# Fitting a nanobody to a helix-turn-helix regulator

The nanobody in this series covers a largely helical surface of a helix-turn-helix transcriptional regulator from Enterobacterales. Nonpolar side chains on those helices form a patch, bordered by polar and charged residues and by loops. Every structure and binding effect described here is computed, and none has been measured.

Target sequence: MSTDYAMKLREIRKAEGLTQKQFSDLSGISLGTIKNYETGQHQAGIQTVERIINVMQFQKYTLWLMTDKTAPSAGQVSPSLSPDGQGETKSRRSGLKAG

Starting nanobody: QVQLVESGGGVVQPGRSLRLSCAASGFTSDILLMGWYRQAPGKQRELVASILTRSGYANYADSVKGRFTISRDNSKNTMYLQMNSLKPEDTAVYYCATLALESIKPFLYWGQGTQVTVSS

Modelled complex:
């Protein structure tokens, strides 16, 4: 089913070099939920993906997470499982205004 | 203001068709993705179909492939879901969704939902 995001969420976590606990703390997804979807006990649905949209560190993966496609010109990328590519390059909050 | 307005839901017999529409308005930024999700009682909301706005690439849940078709009318900023050969298991509230950017930050917007009921 293309509606189970568990594998892609795990890829994001690993690409960012985070433990399950650290990912939980940053995303607000409970540790139990993360453990359940990574072990196949439960699916990770779109409501779990919405947690990622609200996290600065992970929002760049949103399109890929939802579609398997990227839009680099719009700042939307896929994760890399290598340690490379985690830049602090232009990852500051320069384009965001409180409304 | 951002608005997503759904229409086309209803009660139909198995084997019949419905066409859902979603009119998007108020977006001042790029829409990357438009899509339909559905939620049946007691189940999680799940993707039905989505379409990338620039390429037109469409993705479908396995349960609807070959029966449902997503499309866009760029001139009206409207998305459609043509649902053919409807089955009782397609019964759900169907939600229009749009992923749009504000600067570099994605936002996921939802419509209010429209009920589709397939029963004899």
């Amino acid at each position: 089913m293309s509606t189970d995001y568990a594998m892609k969420l795990r890829e994001i976590r690993k690409a960012e070099g985070l433990t399950q606990k650290q990912f939980s703390d940053l995303s607000g997804i409970s540790l139990g939920t993360i453990k359940n979807y990574e072990t196949g006990q439960h699916q990770a649905g779109i409501q779990t993906v919405e947690r990622i949209i609200n996290v600065m560190q992970f929002q760049k993966y949103t399109l890929w997470l939802m579609t398997d496609k990227t839009a680099p010109s719009a700042g939307q990328v896929s994760p890399s499982l290598s340690p490379d590519g985690q830049g602090e390059t232009k990852s500051r909050r320069s384009g965001l205004k409180a409304g | 203001q951002v608005q997503l307005v759904e229409s086309g839901g209803g009660v139909v017999q198995p084997g019949r068709s419905l066409r859902l529409s979603c009119a998007a308005s108020g977006f001042t930024s790029d829409i990357l993705l438009m899509g339909w999700y559905r939620q049946a009682p007691g189940k999680q909301r799940e993707l039905v179909a989505s379409i990338l706005t620039r390429s037109g690439y469409a993705n479908y849940a396995d349960s609807v492939k070959g029966r449902f078709t997503i499309s866009r009318d760029n001139s009206k900023n409207t998305m459609y879901l043509q649902m053919n050969s409807l089955k009782p298991e397609d019964t759900a509230v169907y939600y229009c969704a749009t992923l749009a950017l504000e600067s570099i930050k994605p936002f996921l917007y939802w419509g209010q939902g429209t009920q589709v009921t397939v029963s004899s």

Residues are numbered sequentially along each chain, without an antibody numbering scheme. Each variant makes one edit to the parent, meaning the best nanobody so far, and is compared with it.

## Where the CDR loops meet the target

The first edit is F107W in CDR3, where the parent's phenylalanine only grazes target I53. This variant is expected to be a much weaker binder. It cannot be placed reliably on the target, and the faint original contact does not explain so large a loss. The bigger indole ring may disturb the shape of the loop.

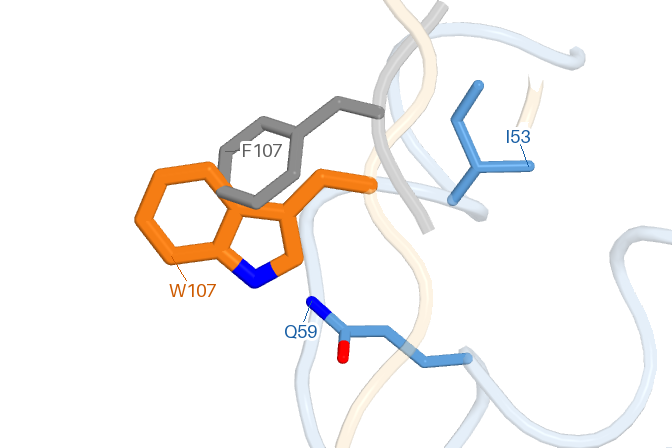
F107W beside target I53 and Q59, with the old side chain in gray, the new one in orange and target residues in blue. Dashes in these pictures mark polar contacts in a single prediction; a bond that most other predictions lack is treated as absent in the text.

In CDR2, L52F replaces a leucine that rests against target T67 and K69. The prediction is a far weaker binder, with no dependable bound arrangement. A rigid aromatic ring probably fits poorly where the smaller, branched leucine sat.

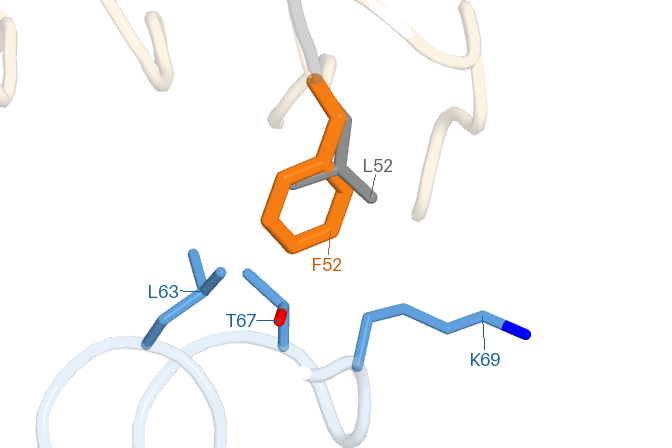
L52F laid onto the parent's pose, with target L63, T67 and K69.

P106A removes a CDR3 proline that lies against Q59 and T62 of the target. A much weaker binder is expected, and its position on the target is uncertain. Proline both supplies a contact surface and restricts the backbone, so alanine may give up packing and loop rigidity together.

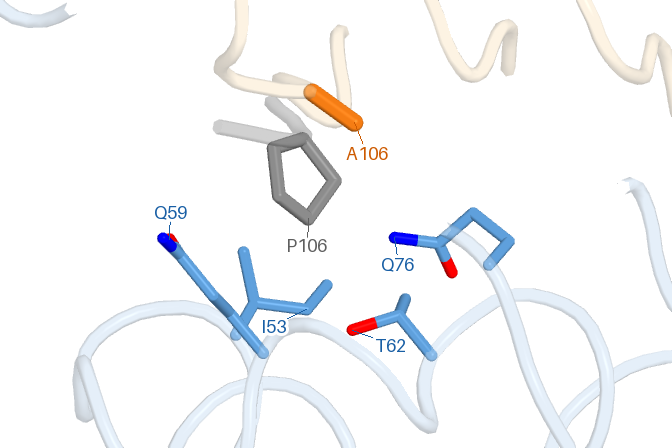
P106A superimposed on the parent's pose, near target I53, Q59, T62 and Q76.

CDR1 residue L32 lightly brushes target L63 and Q76, and L32W puts a tryptophan there. The variant is expected to be a weaker binder. Its contacts cannot be assigned with confidence, though the broad ring may be the wrong shape for this space.

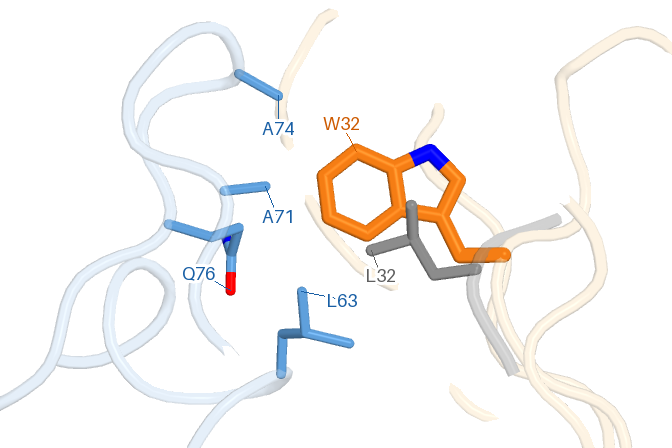
L32W with target L63, A71, A74 and Q76.

Y57A cuts a CDR2 tyrosine, which leans on target K69, down to a methyl group. The result is predicted to be a far weaker binder, and no convincing complex emerges. Alanine is presumably too short to engage the lysine. The starting design remains the parent.

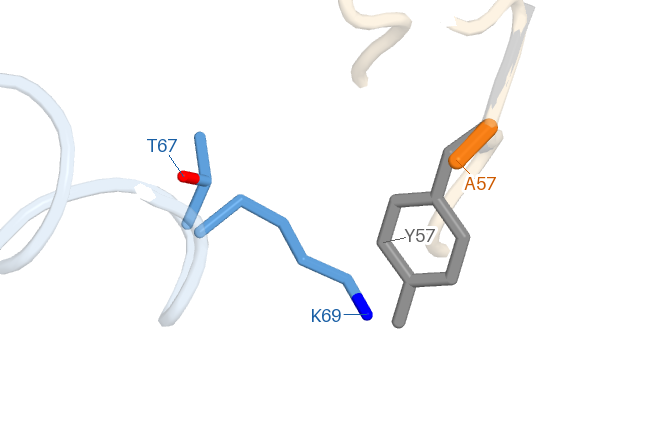
Y57A overlaid on the parent's pose, next to target T67 and K69.

## The helical patch and its border

L33M exchanges a CDR1 leucine, in contact with target M66 and T67, for methionine. This variant is expected to be a stronger binder and becomes the parent. Binder M33 keeps the contact with M66 but not with T67, while binder L108 stops packing against target I46 and E50. These losses do not explain the gain, although a flexible, unbranched side chain may settle against M66 with less strain.

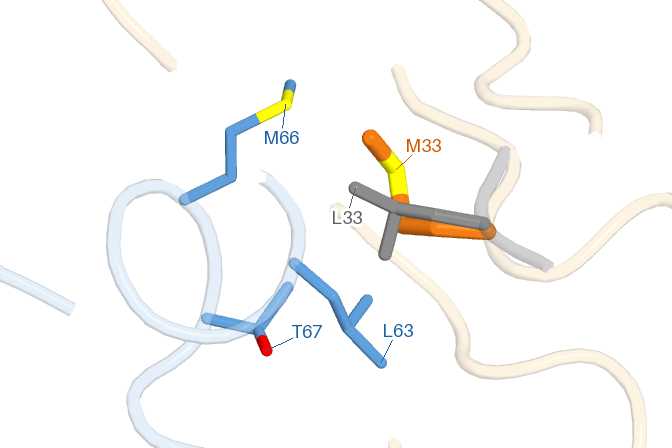
L33M alongside target L63, M66 and T67.

I104T alters a CDR3 isoleucine that only skims target Q59, A74 and Q76. Against the new parent, it is expected to be a much weaker binder. No reliable binding geometry is found. Such light contacts say little about the cause, but the smaller, polar threonine may remove nonpolar support within the loop.

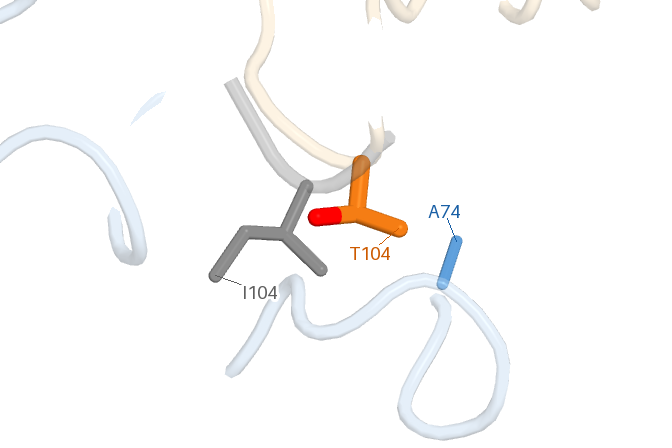
I104T placed on the parent's pose, with target A74.

In the current parent, binder L32 sits against target L63, and L32F replaces it with phenylalanine. A far weaker binder is predicted, without a trustworthy placement. Together with the tryptophan variant, this suggests that flat aromatic rings suit the position poorly.

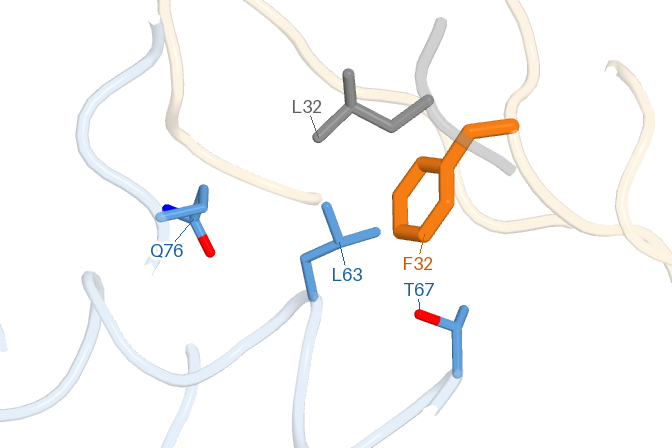
L32F near target L63, T67 and Q76.

## CDR2 and target K69

Y57E puts glutamate in place of the tyrosine lying along target K69. The variant is expected to be a stronger binder, and the edit is carried forward with M33. Binder E57 still rests against K69 and now forms a salt bridge with it, while binder R54 gains a hydrogen bond to target S73. Unlike alanine, glutamate offers both reach and a charge opposite to the lysine's, which probably accounts for their different outcomes.

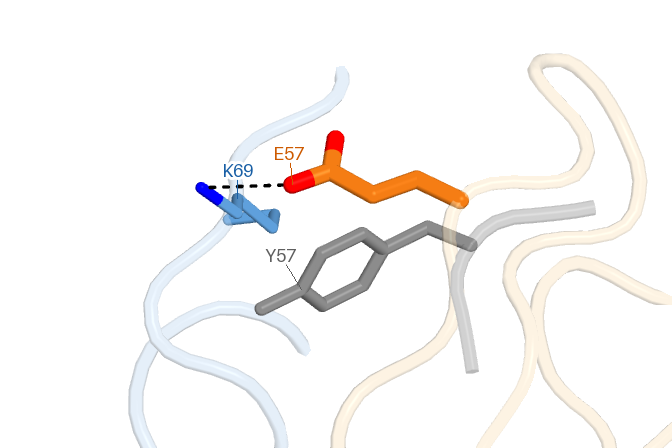
Y57E and target K69.

## Around target L63

L32G removes the leucine side chain that meets target L63. The expected result is a weaker binder. Glycine keeps only a glancing contact with L63, and the hydrogen bond from binder R54 to target S73 disappears. Binder L101 shifts from target A74 to Q76, and binder W110 gains packing against target E50. These adjustments apparently fail to make up for the missing side chain.

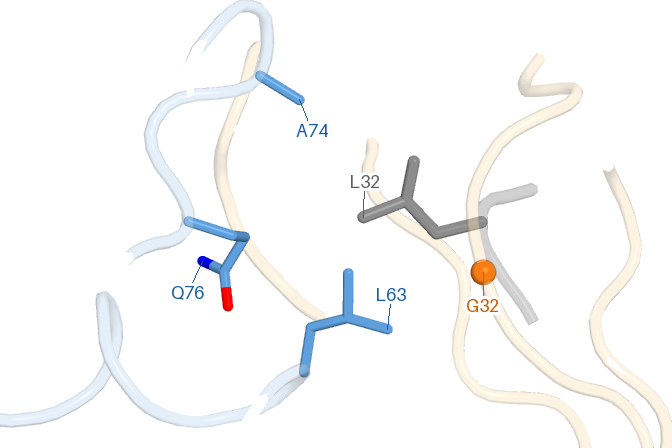
L32G with target L63, A74 and Q76.

L32I swaps that same leucine, still against target L63, for its isomer. This too is expected to be a weaker binder. Isoleucine only brushes target L63 and Q76. Binder M33 and L52 now reach L63 and binder N59 meets target K69, but binder L99 loses target M66. Since larger, smaller and differently branched replacements all fall short, position 32 seems to depend on leucine's particular shape.

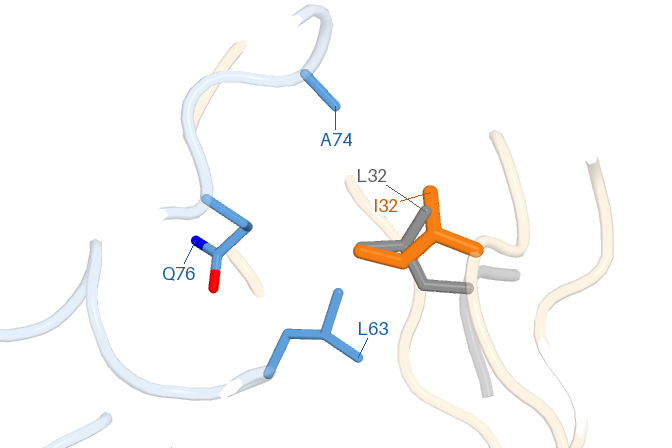
L32I beside target L63, A74 and Q76.

In CDR3, L99Y changes a leucine nestled against target T62, L63 and M66. The prediction is a much weaker binder, whose orientation on the target is unresolved. This mostly nonpolar spot likely has little room for tyrosine's ring and hydroxyl group. The parent keeps both L32 and L99.

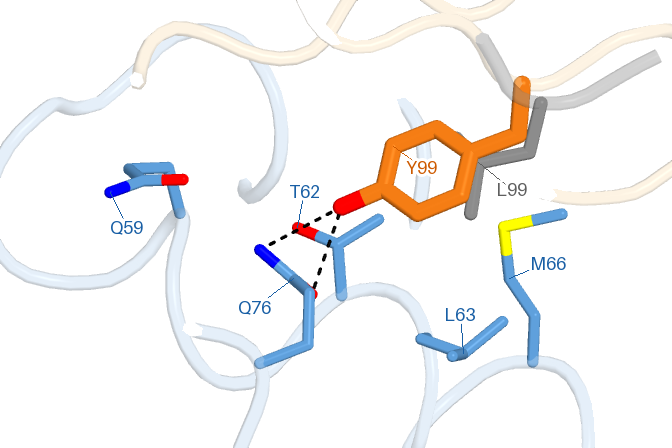
L99Y among target Q59, T62, L63, M66 and Q76.

## CDR3 and the target loop at A74

L101I moves the branch point of a side chain that contacts target A74. This variant is expected to be a stronger binder, so I101 joins M33 and E57 in the parent. The isoleucine lies against both A74 and Q76, and binder P106 takes over from binder L108 in contacting target I53. Branching nearer the backbone may give a closer fit to the target loop.

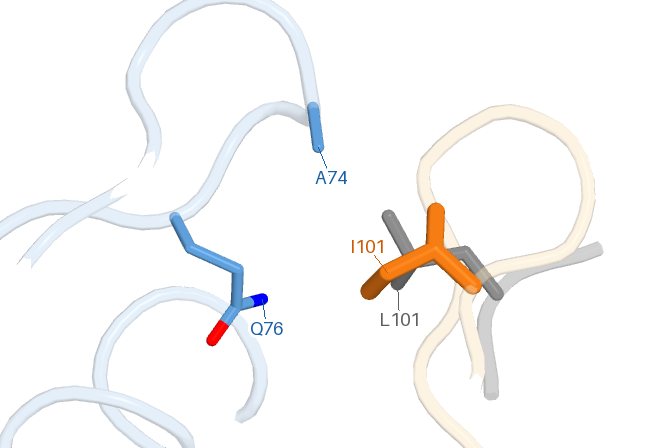
L101I with target A74 and Q76.

I101F then substitutes phenylalanine for the isoleucine spanning target A74 and Q76. A far weaker binder is expected, and isoleucine stays. The ring holds on to Q76 but loses A74, while binder L108 regains contact with target E50. A compact aliphatic side chain appears to fit beside A74 in a way that the ring cannot.

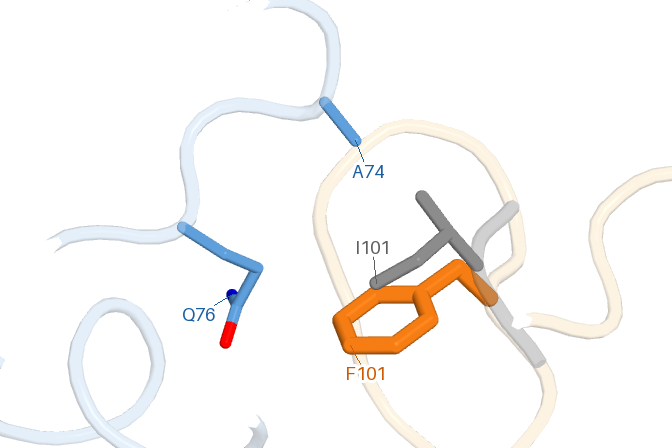
I101F next to target A74 and Q76.

## CDR3 against target I53 and M66

L108K introduces lysine where the parent's leucine presses against target M66. It is predicted to be a much weaker binder, and no clear docking arrangement results. Burying a charge beside methionine would probably cost favorable interactions with water.

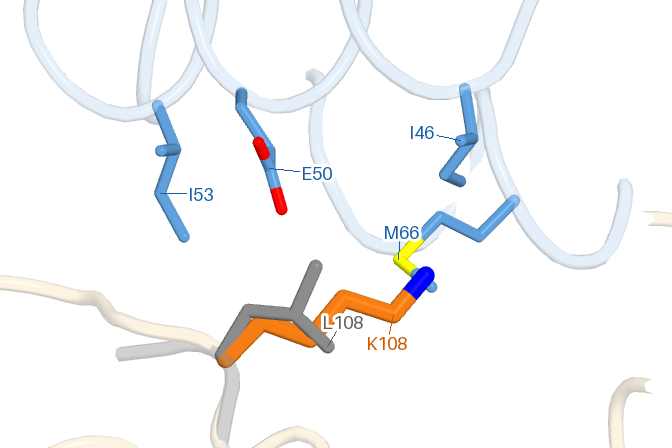
L108K laid over the parent's pose, with target I46, E50, I53 and M66.

F107V shrinks the phenylalanine that just reaches target I53. The variant is expected to be a weaker binder. Valine makes no consistent contact with the target, and the packing against I53 passes from binder P106 back to L108. With tryptophan also disfavored, phenylalanine may be the size needed to position its CDR3 neighbors.

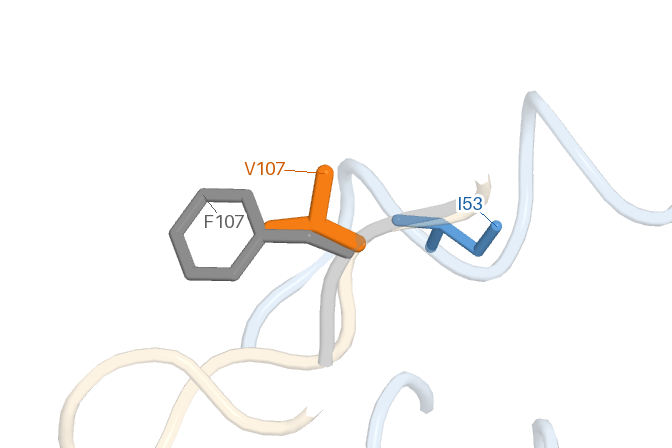
F107V and target I53.

L108Y places tyrosine at the leucine that contacts target M66. Here the expectation is a far weaker binder, with a pose too uncertain to interpret. Taken with the lysine variant, it suggests that this site calls for a nonpolar side chain of moderate size.

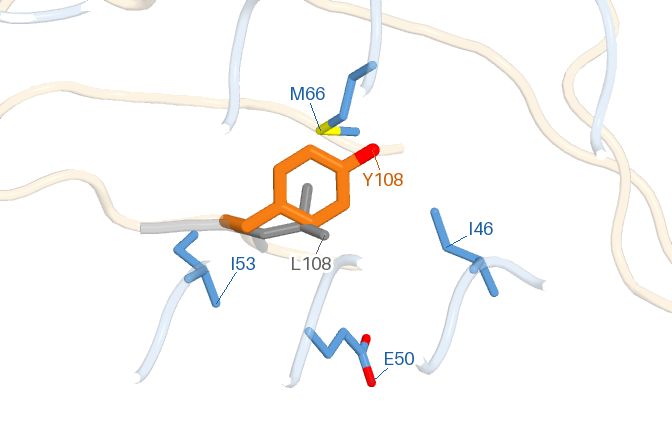
L108Y superimposed on the parent's pose, beside target I46, E50, I53 and M66.

## The whole interface

The best design of the series carries L33M/Y57E/L101I. It is expected to be a much stronger binder than the starting nanobody, although its interface is modelled with only moderate confidence.

Final nanobody: QVQLVESGGGVVQPGRSLRLSCAASGFTSDILMMGWYRQAPGKQRELVASILTRSGEANYADSVKGRFTISRDNSKNTMYLQMNSLKPEDTAVYYCATLAIESIKPFLYWGQGTQVTVSS

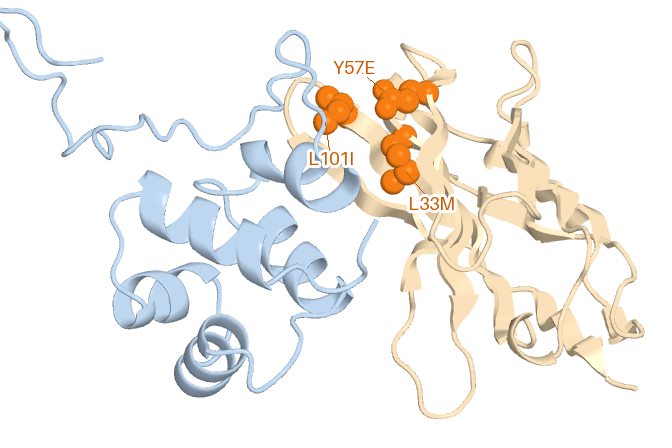
The final complex, with the target in pale blue, the binder in pale orange and the side chains changed by L33M/Y57E/L101I as orange spheres.

The predictions favor medium-sized nonpolar side chains over the target's helical patch: binder L32 against L63, binder L99 across T62, L63 and M66, and binder M33 and L108 against M66. Binder P106 covers target I53 and Q59. Framework residues Y37, R45 and W110 meet target I46, and W110 also hydrogen bonds to target E50, though no variant tests these positions.

Along the target's loops, the predictions favor isoleucine at binder position 101, facing A74 and Q76, and glutamate at binder position 57, pairing with K69. Nearby, binder L52 rests on target T67 and K69, and binder R54 hydrogen bonds to target S73.

The predictions argue against the aromatic replacements tried at binder positions 32, 52, 99, 101 and 108, against lysine at 108, and against stripping down the side chains at 32, 57 or 106. They also favor keeping binder I104 and F107, which seem to matter despite making little direct contact with the target.